The target is the bacterial ferrous iron transport protein A.

Target sequence: MEFGANSPKPLTTFRSGDEIEIVRIPGCGMRKRLADLGITAGACIKVLRSDFSGPVLILVKCVRLAIGRGIASKIICRETSECQLQQQKDENCPA

Starting nanobody, numbered sequentially along its chain: EVQLQASGGGFVQPGGSLRLSCAASGYTSSINGIGWFRQAPGKEREFVSAIDRDDPSRTYYADSVKGRFTISRDNSKNTVYLQMNSLRAEDTATYYCAPILLLGSPDDYIGYDYWGQGTQVTVSS

Co-folded model of the target and the binder:
Amino acid sequence: MEFGANSPKPLTTFRSGDEIEIVRIPGCGMRKRLADLGITAGACIKVLRSDFSGPVLILVKCVRLAIGRGIASKIICRETSECQLQQQKDENCPA
Amino acid sequence: EVQLQASGGGFVQPGGSLRLSCAASGYTSSINGIGWFRQAPGKEREFVSAIDRDDPSRTYYADSVKGRFTISRDNSKNTVYLQMNSLRAEDTATYYCAPILLLGSPDDYIGYDYWGQGTQVTVSS
């Protein structure tokens, strides 16, 4: 049983301030198109806002993205602490 | 860098019409569409409509605006329009246009979280 706080779950289930890693993205075509936006398996993101009805707002490689809830429910993620190192390295990230 | 400018808002009575314009520049290869969003004070920003950059027949509408709003674009693909008919008080909001990746349905989109200056639409008697 791989229960616990770090079990993979949909992006829509995380809360503002969570630092997460993308585990899986559905479909090969979708993965390619999302990769152009920095959304790939292994990518580290910070959840900026995740309400129950609006888009999920995330920060990935200094880019703020609004993710419609349909696709957000299909992106599987888990919590991680390692993403802060990547964000600290990007000196072109205005606050 | 993609820059979008929404314009054409105004004050109109219920049942009236407005046409919003979105002038776009600097498209990227990862963006296949332009979307309209709106936000009323105290509410979350919501999807209104979108159009595919290359196929103008690929249009999308939120259920709340279907049959009343029509999205289109000019032949140069530099301007996207939102024709808003049969306007209601609940359509009052600041309207924004934004470059988005369209993935097949209104809830399946991804866009940048900066949409520039919006245009105010106020529907009141």

Every effect we discuss rests on how a structure prediction model rates the interface, so structures and outcomes alike are computed rather than measured.

## Variant 1: S30K, L103E and D113M

We make S30K in the binder's CDR1, with L103E and D113M in CDR3, and the predicted grip on the target loosens. Originally, S30 rests against target D36 and L37, L103 against target I71, and D113 along target L57, R64 and L65. Now the model cannot place the binder reliably. Putting a charge beside the hydrophobic I71 may be costly, but we cannot single out one mutation. The starting sequence remains our working design.

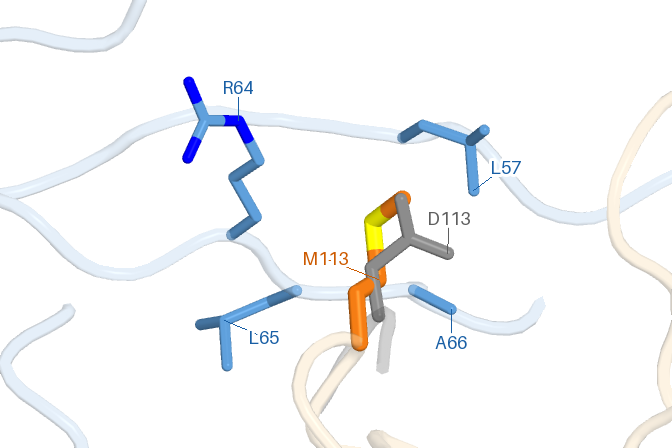
D113M beside target L57, R64, L65 and A66, with the old side chain in gray, the new one in orange and target residues in blue. The close-ups each come from a single predicted structure, whose polar contacts are dashed; some don't hold up in repeat predictions, and the text doesn't count them.

## Variant 2: L101F

The L101F variant's predicted affinity sinks below that of the working design. This CDR3 leucine leans on R33 and L37 in a target helix. Phenylalanine is also hydrophobic, but its ring is larger and rigid, and may not fit there. With no dependable pose to inspect, that remains an inference. We keep leucine.

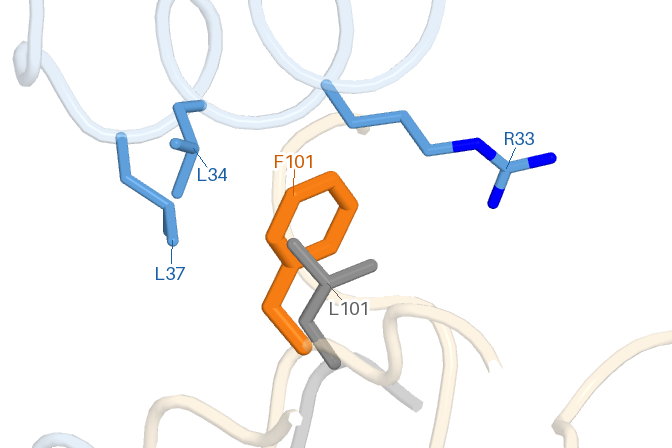
L101F with target R33, L34 and L37.

## Variant 3: D113I

For D113I, the model reports essentially unaltered binding. Isoleucine keeps the contacts with target L57, R64 and L65, adds one with A66, and preserves the hydrogen bond between its backbone and that of R64. A backbone bond needs no particular side chain, which may explain why swapping an acid for a hydrocarbon matters so little. The working design stands.

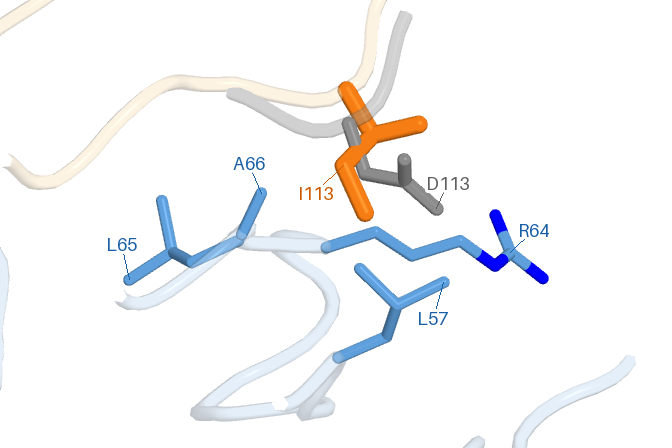
D113I alongside target L57, R64, L65 and A66.

## Variant 4: S105G

If you make S105G in CDR3, predicted binding goes up. Neither serine nor glycine steadily touches the target, but their neighbours shift. Binder L102 takes over from L101 against target R33, and binder D107 gains a backbone hydrogen bond with target I71. Meanwhile, binder L103 leaves I71 and D108 leaves target G70. Glycine allows backbone angles that other residues resist, so it may let the loop settle more comfortably. We carry S105G forward.

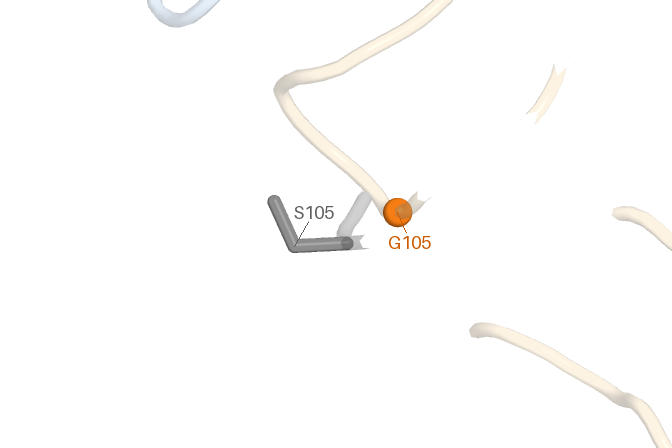
S105G, with no target residue near enough to draw.

## Variant 5: L101N

With L101N, the modelled grip loosens sharply. In the working design, L101 lies against target L37 and hydrogen-bonds through its backbone to target R33. With asparagine, the model finds no trustworthy arrangement of the complex. A polar amide is probably a poor partner for L37. Together with the phenylalanine result, this suggests that both shape and hydrophobicity matter, and leucine stays.

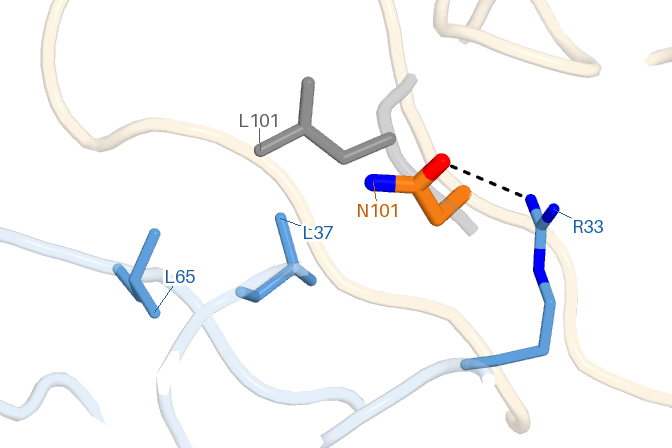
L101N with target R33, L37 and L65.

## Variant 6: G111A

The G111A variant's computed affinity rises above the working design's. Both residues make the same backbone hydrogen bond from CDR3 to A66, on a target strand. Elsewhere, binder D113 gains contact with target L65, while binder D108 loses its hydrogen bond to the backbone of target I71. Alanine is less flexible than glycine and may hold this stretch ready to pair with the strand. G111A joins the working design.

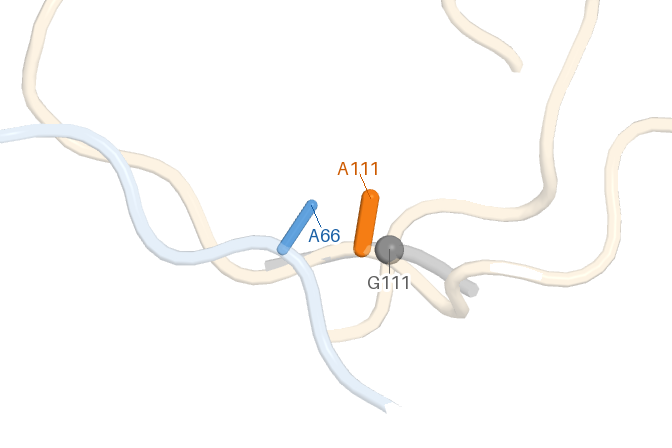
G111A next to target A66.

## Variant 7: Y109Q

For Y109Q, the prediction is impaired binding. The CDR3 tyrosine lies over target P55 and G68, and its backbone bonds to that of G68. Glutamine keeps the bond but loses the packing, and binder L101 also loses its bond to target R33. Proline and glycine offer a surface that a flat ring can cover well, and a flexible polar chain probably cannot. We retain tyrosine.

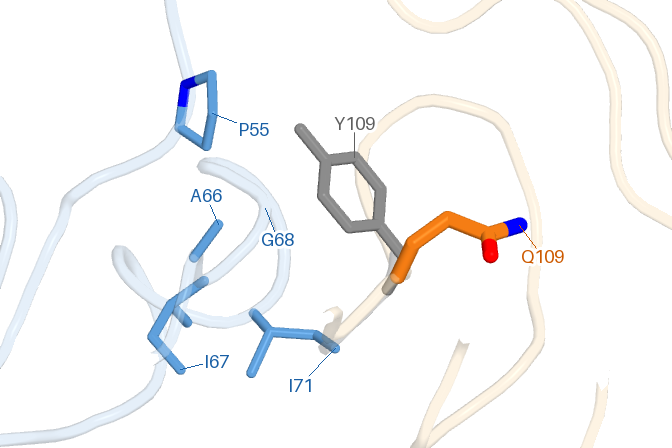
Y109Q near target P55, A66, I67, G68 and I71.

## Variant 8: I110A

Make I110A, and binding is expected to go down. This CDR3 isoleucine sits among target L34, L65, I67 and I71, a hydrophobic patch formed by helices and a strand. Alanine only grazes L37, A66, I67 and I71. Binder L102 picks up contacts with target L34 and L37, while L101 loses its bond to target R33. A methyl group probably leaves too much of the patch unfilled, so we keep isoleucine.

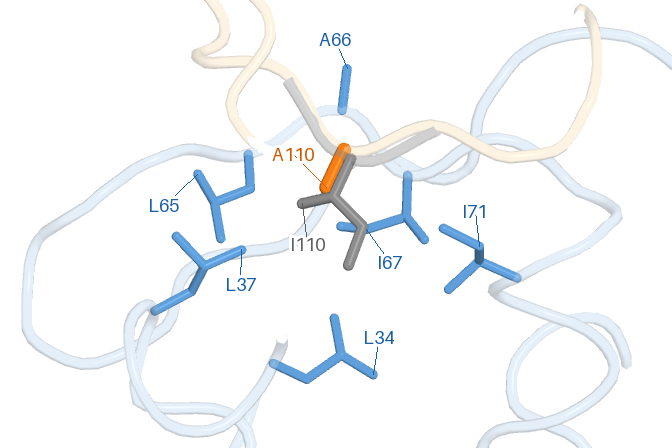
I110A among target L34, L37, L65, A66, I67 and I71.

## Variant 9: Y112L

The Y112L variant's predicted grip neither tightens nor loosens. Tyrosine at this CDR3 position rests on target V63 and L65, whereas leucine just brushes V63, R64 and L65. Apparently close contact from this ring is dispensable, in contrast to the ring at binder position 109. The working design is unchanged.

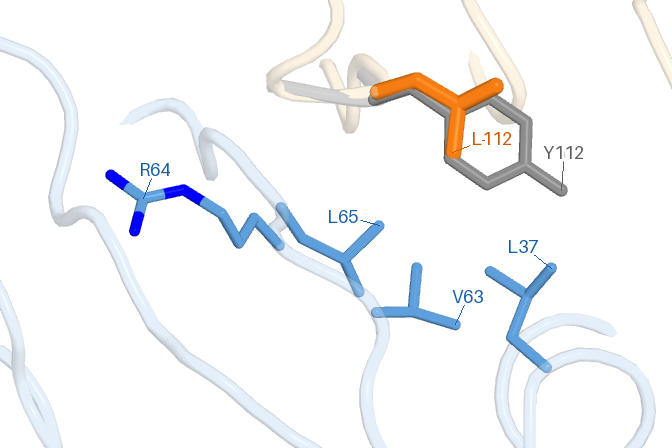
Y112L beside target L37, V63, R64 and L65.

## Variant 10: G104L

With G104L, predicted affinity stays about level. Neither residue at this CDR3 position makes a lasting contact with the target. Further along, binder D107 gains a backbone bond with target R69, and binder D108 gains contact with target G70 and a bond to the backbone of I71. Extra contacts, then, need not bring a better prediction. We leave glycine in place.

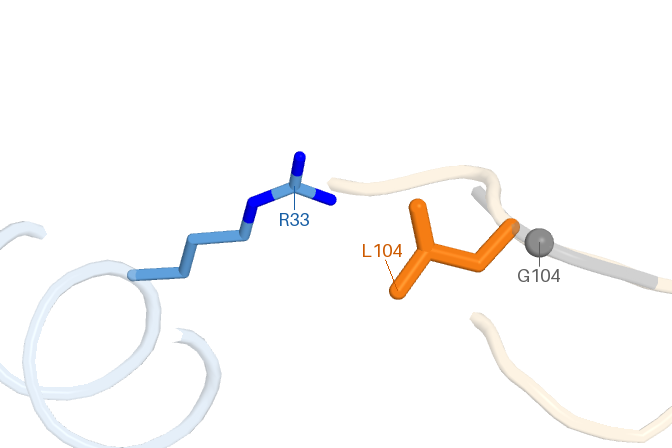
G104L near target R33.

## Variant 11: D52S

The model's verdict on D52S is little change in binding. This CDR2 position has no stable contact with the target as either aspartate or serine. Removing a charge that has no partner across the interface plausibly makes little difference, and we do not adopt the mutation.

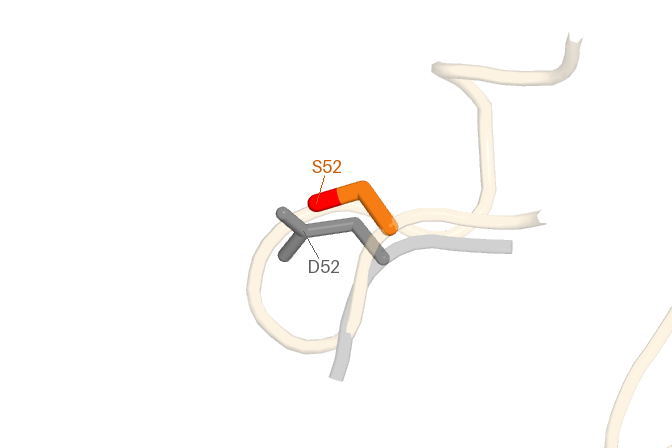
D52S, with no target residue within drawing range.

## Variant 12: Y109M

If you make Y109M, predicted binding goes down steeply. Like glutamine, methionine keeps the backbone bond with target G68 but gives up the packing against P55 and G68. Binder D113 also loses contact with target L65. Hydrophobicity alone appears insufficient, which again points to the ring's shape, though the contacts do not settle why methionine fares worse than glutamine. Tyrosine stays.

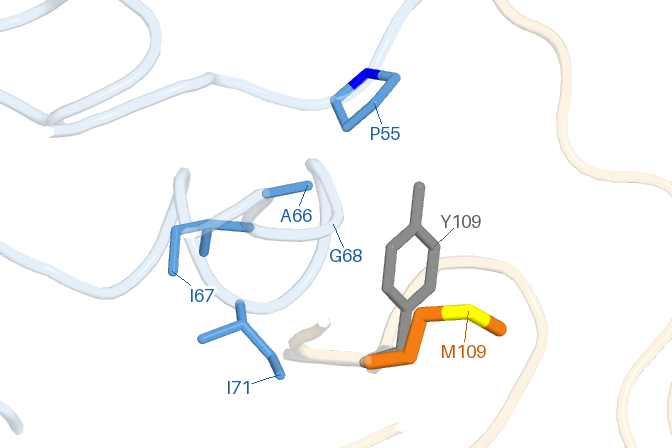
Y109M with target P55, A66, I67, G68 and I71.

## Variant 13: N32K, G104L and Y112L

We combine N32K in CDR1 with G104L and Y112L, and the modelled grip tightens. Binder N32 skims target R33, while lysine has no steady partner. L104 now lightly touches target M30 and R33, and L112 trades tyrosine's packing for glancing contact with target V63, R64 and L65.

Around them, binder L102 gains contact with target I71, D107 a backbone bond with target R69, and D108 contact with target G70. Binder L101 loses its bond to target R33, and I110 its contact with target L34. Each leucine mutation is neutral alone, but N32K is never tested alone, so we cannot separate its effect from cooperation among the mutations. All three enter the working design.

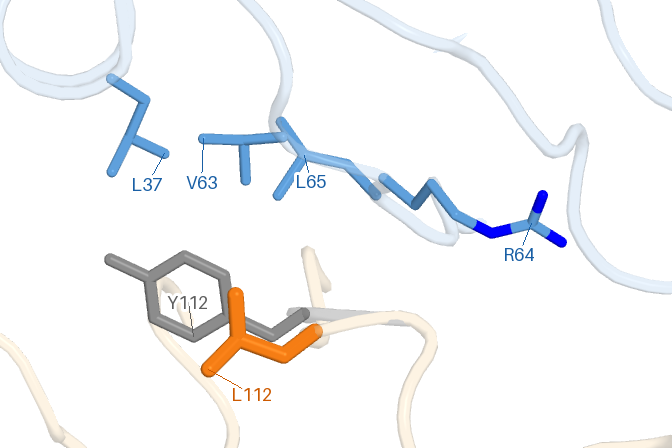
Y112L with target L37, V63, R64 and L65.

## Variant 14: D107N, D108E and Y109R

With D107N, D108E and Y109R together in CDR3, computed affinity sinks far below the working design's. N107 keeps the backbone bond with target G70 but loses the one with R69. E108 exchanges a bond to the backbone of target I71 for a salt bridge with K74. R109 still bonds to target G68 but no longer covers P55 and G68. Losing the ring fits our earlier results, although this variant does not isolate it. We keep none of these mutations.

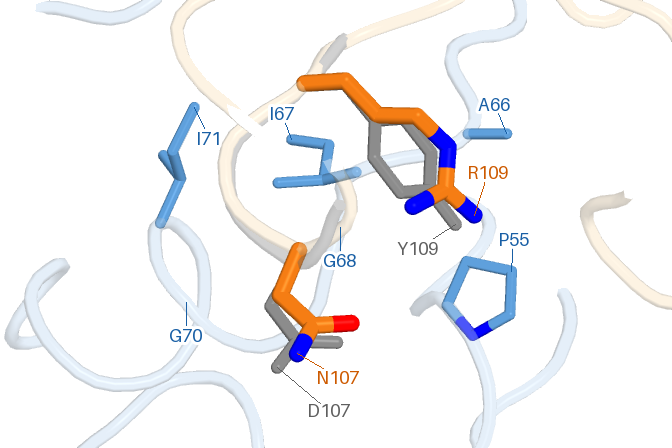
Y109R and D107N near target P55, A66, I67, G68, G70 and I71.

## Variant 15: D113S

For D113S, the model predicts much the same binding. In the current working design, D113 forms a salt bridge with target R64. Serine gives up that bridge and the contact with target L57, but retains the backbone bond to R64 and still touches R64 and L65. As with isoleucine, the backbone pairing seems to matter more than the charge. We stay with aspartate.

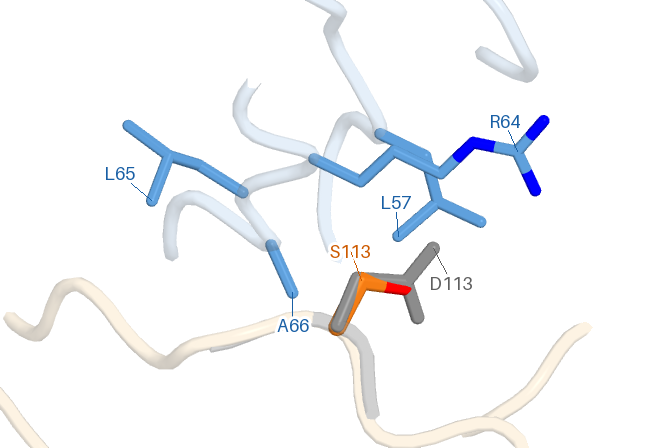
D113S along target L57, R64, L65 and A66.

## Variant 16: L101P, L102V and D107G

Make L101P, L102V and D107G in CDR3, and expected binding goes down. Proline still meets target L37. Where L102 rests on target R33 and I71, the shorter valine only grazes L37 and I71. G107 keeps the backbone bond to target G70 but loses the one to R69, while binder I110 regains target L34. Thinner packing or altered loop geometry could be responsible, and we cannot apportion the loss. The working design stands.

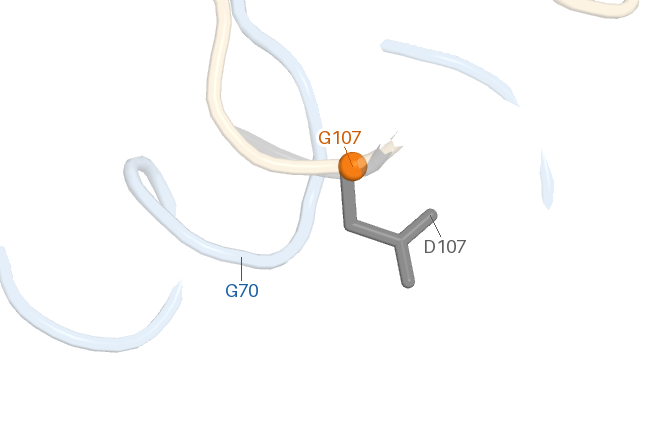
D107G beside target G70.

## Variant 17: I110Y, A111V and D113A

With I110Y, A111V and D113A, the predicted grip loosens greatly. Beforehand, I110 nestles against target L37, L65 and I67, while A111 and D113 pair with the backbones of target A66 and R64. Afterwards, no reliable pose emerges. Since position 113 tolerates isoleucine and serine, crowding by tyrosine or valine is a plausible cause, but an unproven one. We set this variant aside.

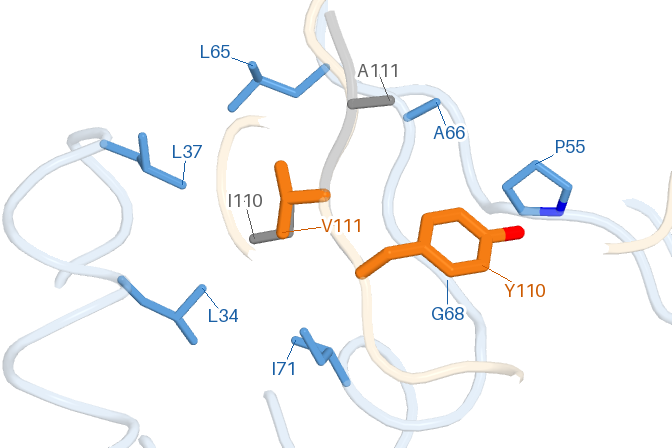
I110Y and A111V among target L34, L37, P55, L65, A66, G68 and I71.

## Variant 18: D108E

The D108E variant's modelled affinity stays roughly level. Both acids lie against target G70 and I71. The longer glutamate reaches target K74 for a salt bridge but loses the hydrogen bond to the I71 backbone, and these changes may cancel. Binder framework residue E44 also gains a bond to the backbone of target F52. So D108E by itself does not account for the drop in variant 14. We keep aspartate.

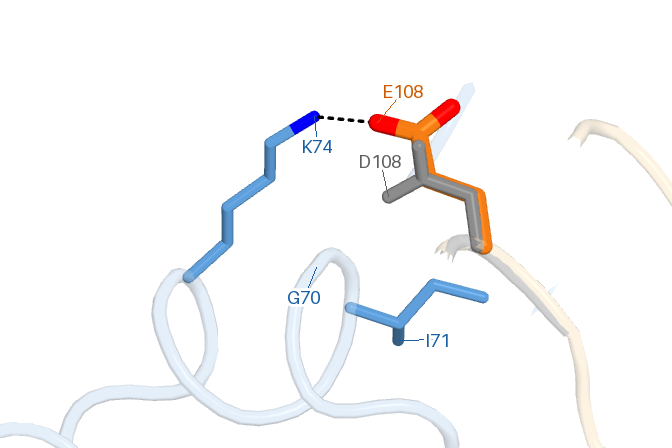
D108E with target G70, I71 and K74.

## Variant 19: I110M

For I110M, the model returns impaired binding. Isoleucine contacts target L37, L65 and I67, while methionine settles against L34 instead. Binder Y109 gains contact with target I67, but binder D113 loses target L57. Taken with the alanine result, this suggests that the patch prefers isoleucine's compact, branched bulk to either a smaller or a more flexible side chain. Isoleucine stays.

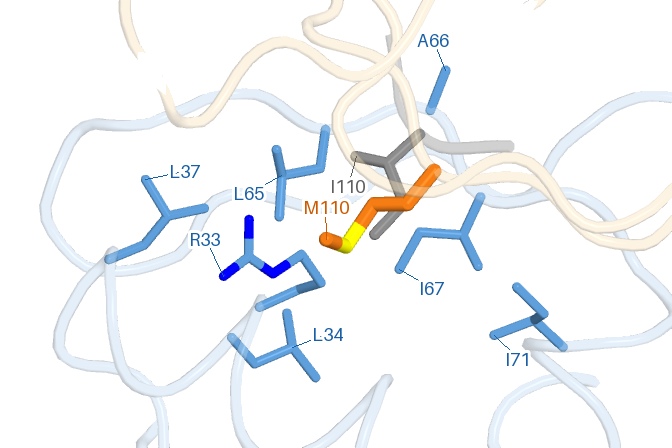
I110M among target R33, L34, L37, L65, A66, I67 and I71.

## What the predictions favor

The best design overall is variant 13, carrying N32K, G104L, S105G, G111A and Y112L. Its modelled interface is confident, and it is predicted to bind far better than the starting nanobody.

Final sequence: EVQLQASGGGFVQPGGSLRLSCAASGYTSSIKGIGWFRQAPGKEREFVSAIDRDDPSRTYYADSVKGRFTISRDNSKNTVYLQMNSLRAEDTATYYCAPILLLLGPDDYIALDYWGQGTQVTVSS

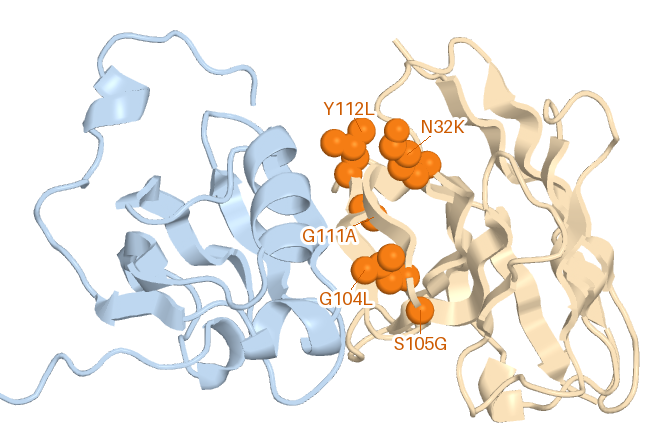
The whole final complex, with the target in pale blue, the binder in pale orange and side chains that differ from the start as orange spheres.

The predictions favor a binder whose CDR3 runs along the target's backbone. Binder positions 113, 111, 109 and 107 hydrogen-bond to target R64, A66, G68, and R69 with G70, respectively. The preferred side chains are isoleucine at 110 for the hydrophobic patch of target L37, L65 and I67, tyrosine at 109 over target P55 and G68, and leucine at 101 against target L37. Binder L102 also meets target R33 and I71, though its contribution is not isolated.

The modelled gains come from positions with little direct side-chain contact. Glycine at binder 105 and alanine at 111 each help, probably by shaping the loop, while K32, L104 and L112 are supported only as a group. There is latitude at 113, which accepts aspartate, isoleucine or serine, and at 108, which accepts either acid. Salt bridges to target R64 or K74 bring no clear predicted advantage.

What the predictions discourage is removing the ring at binder 109, shrinking 110 or making it more flexible, and putting an aromatic ring or a polar amide at 101.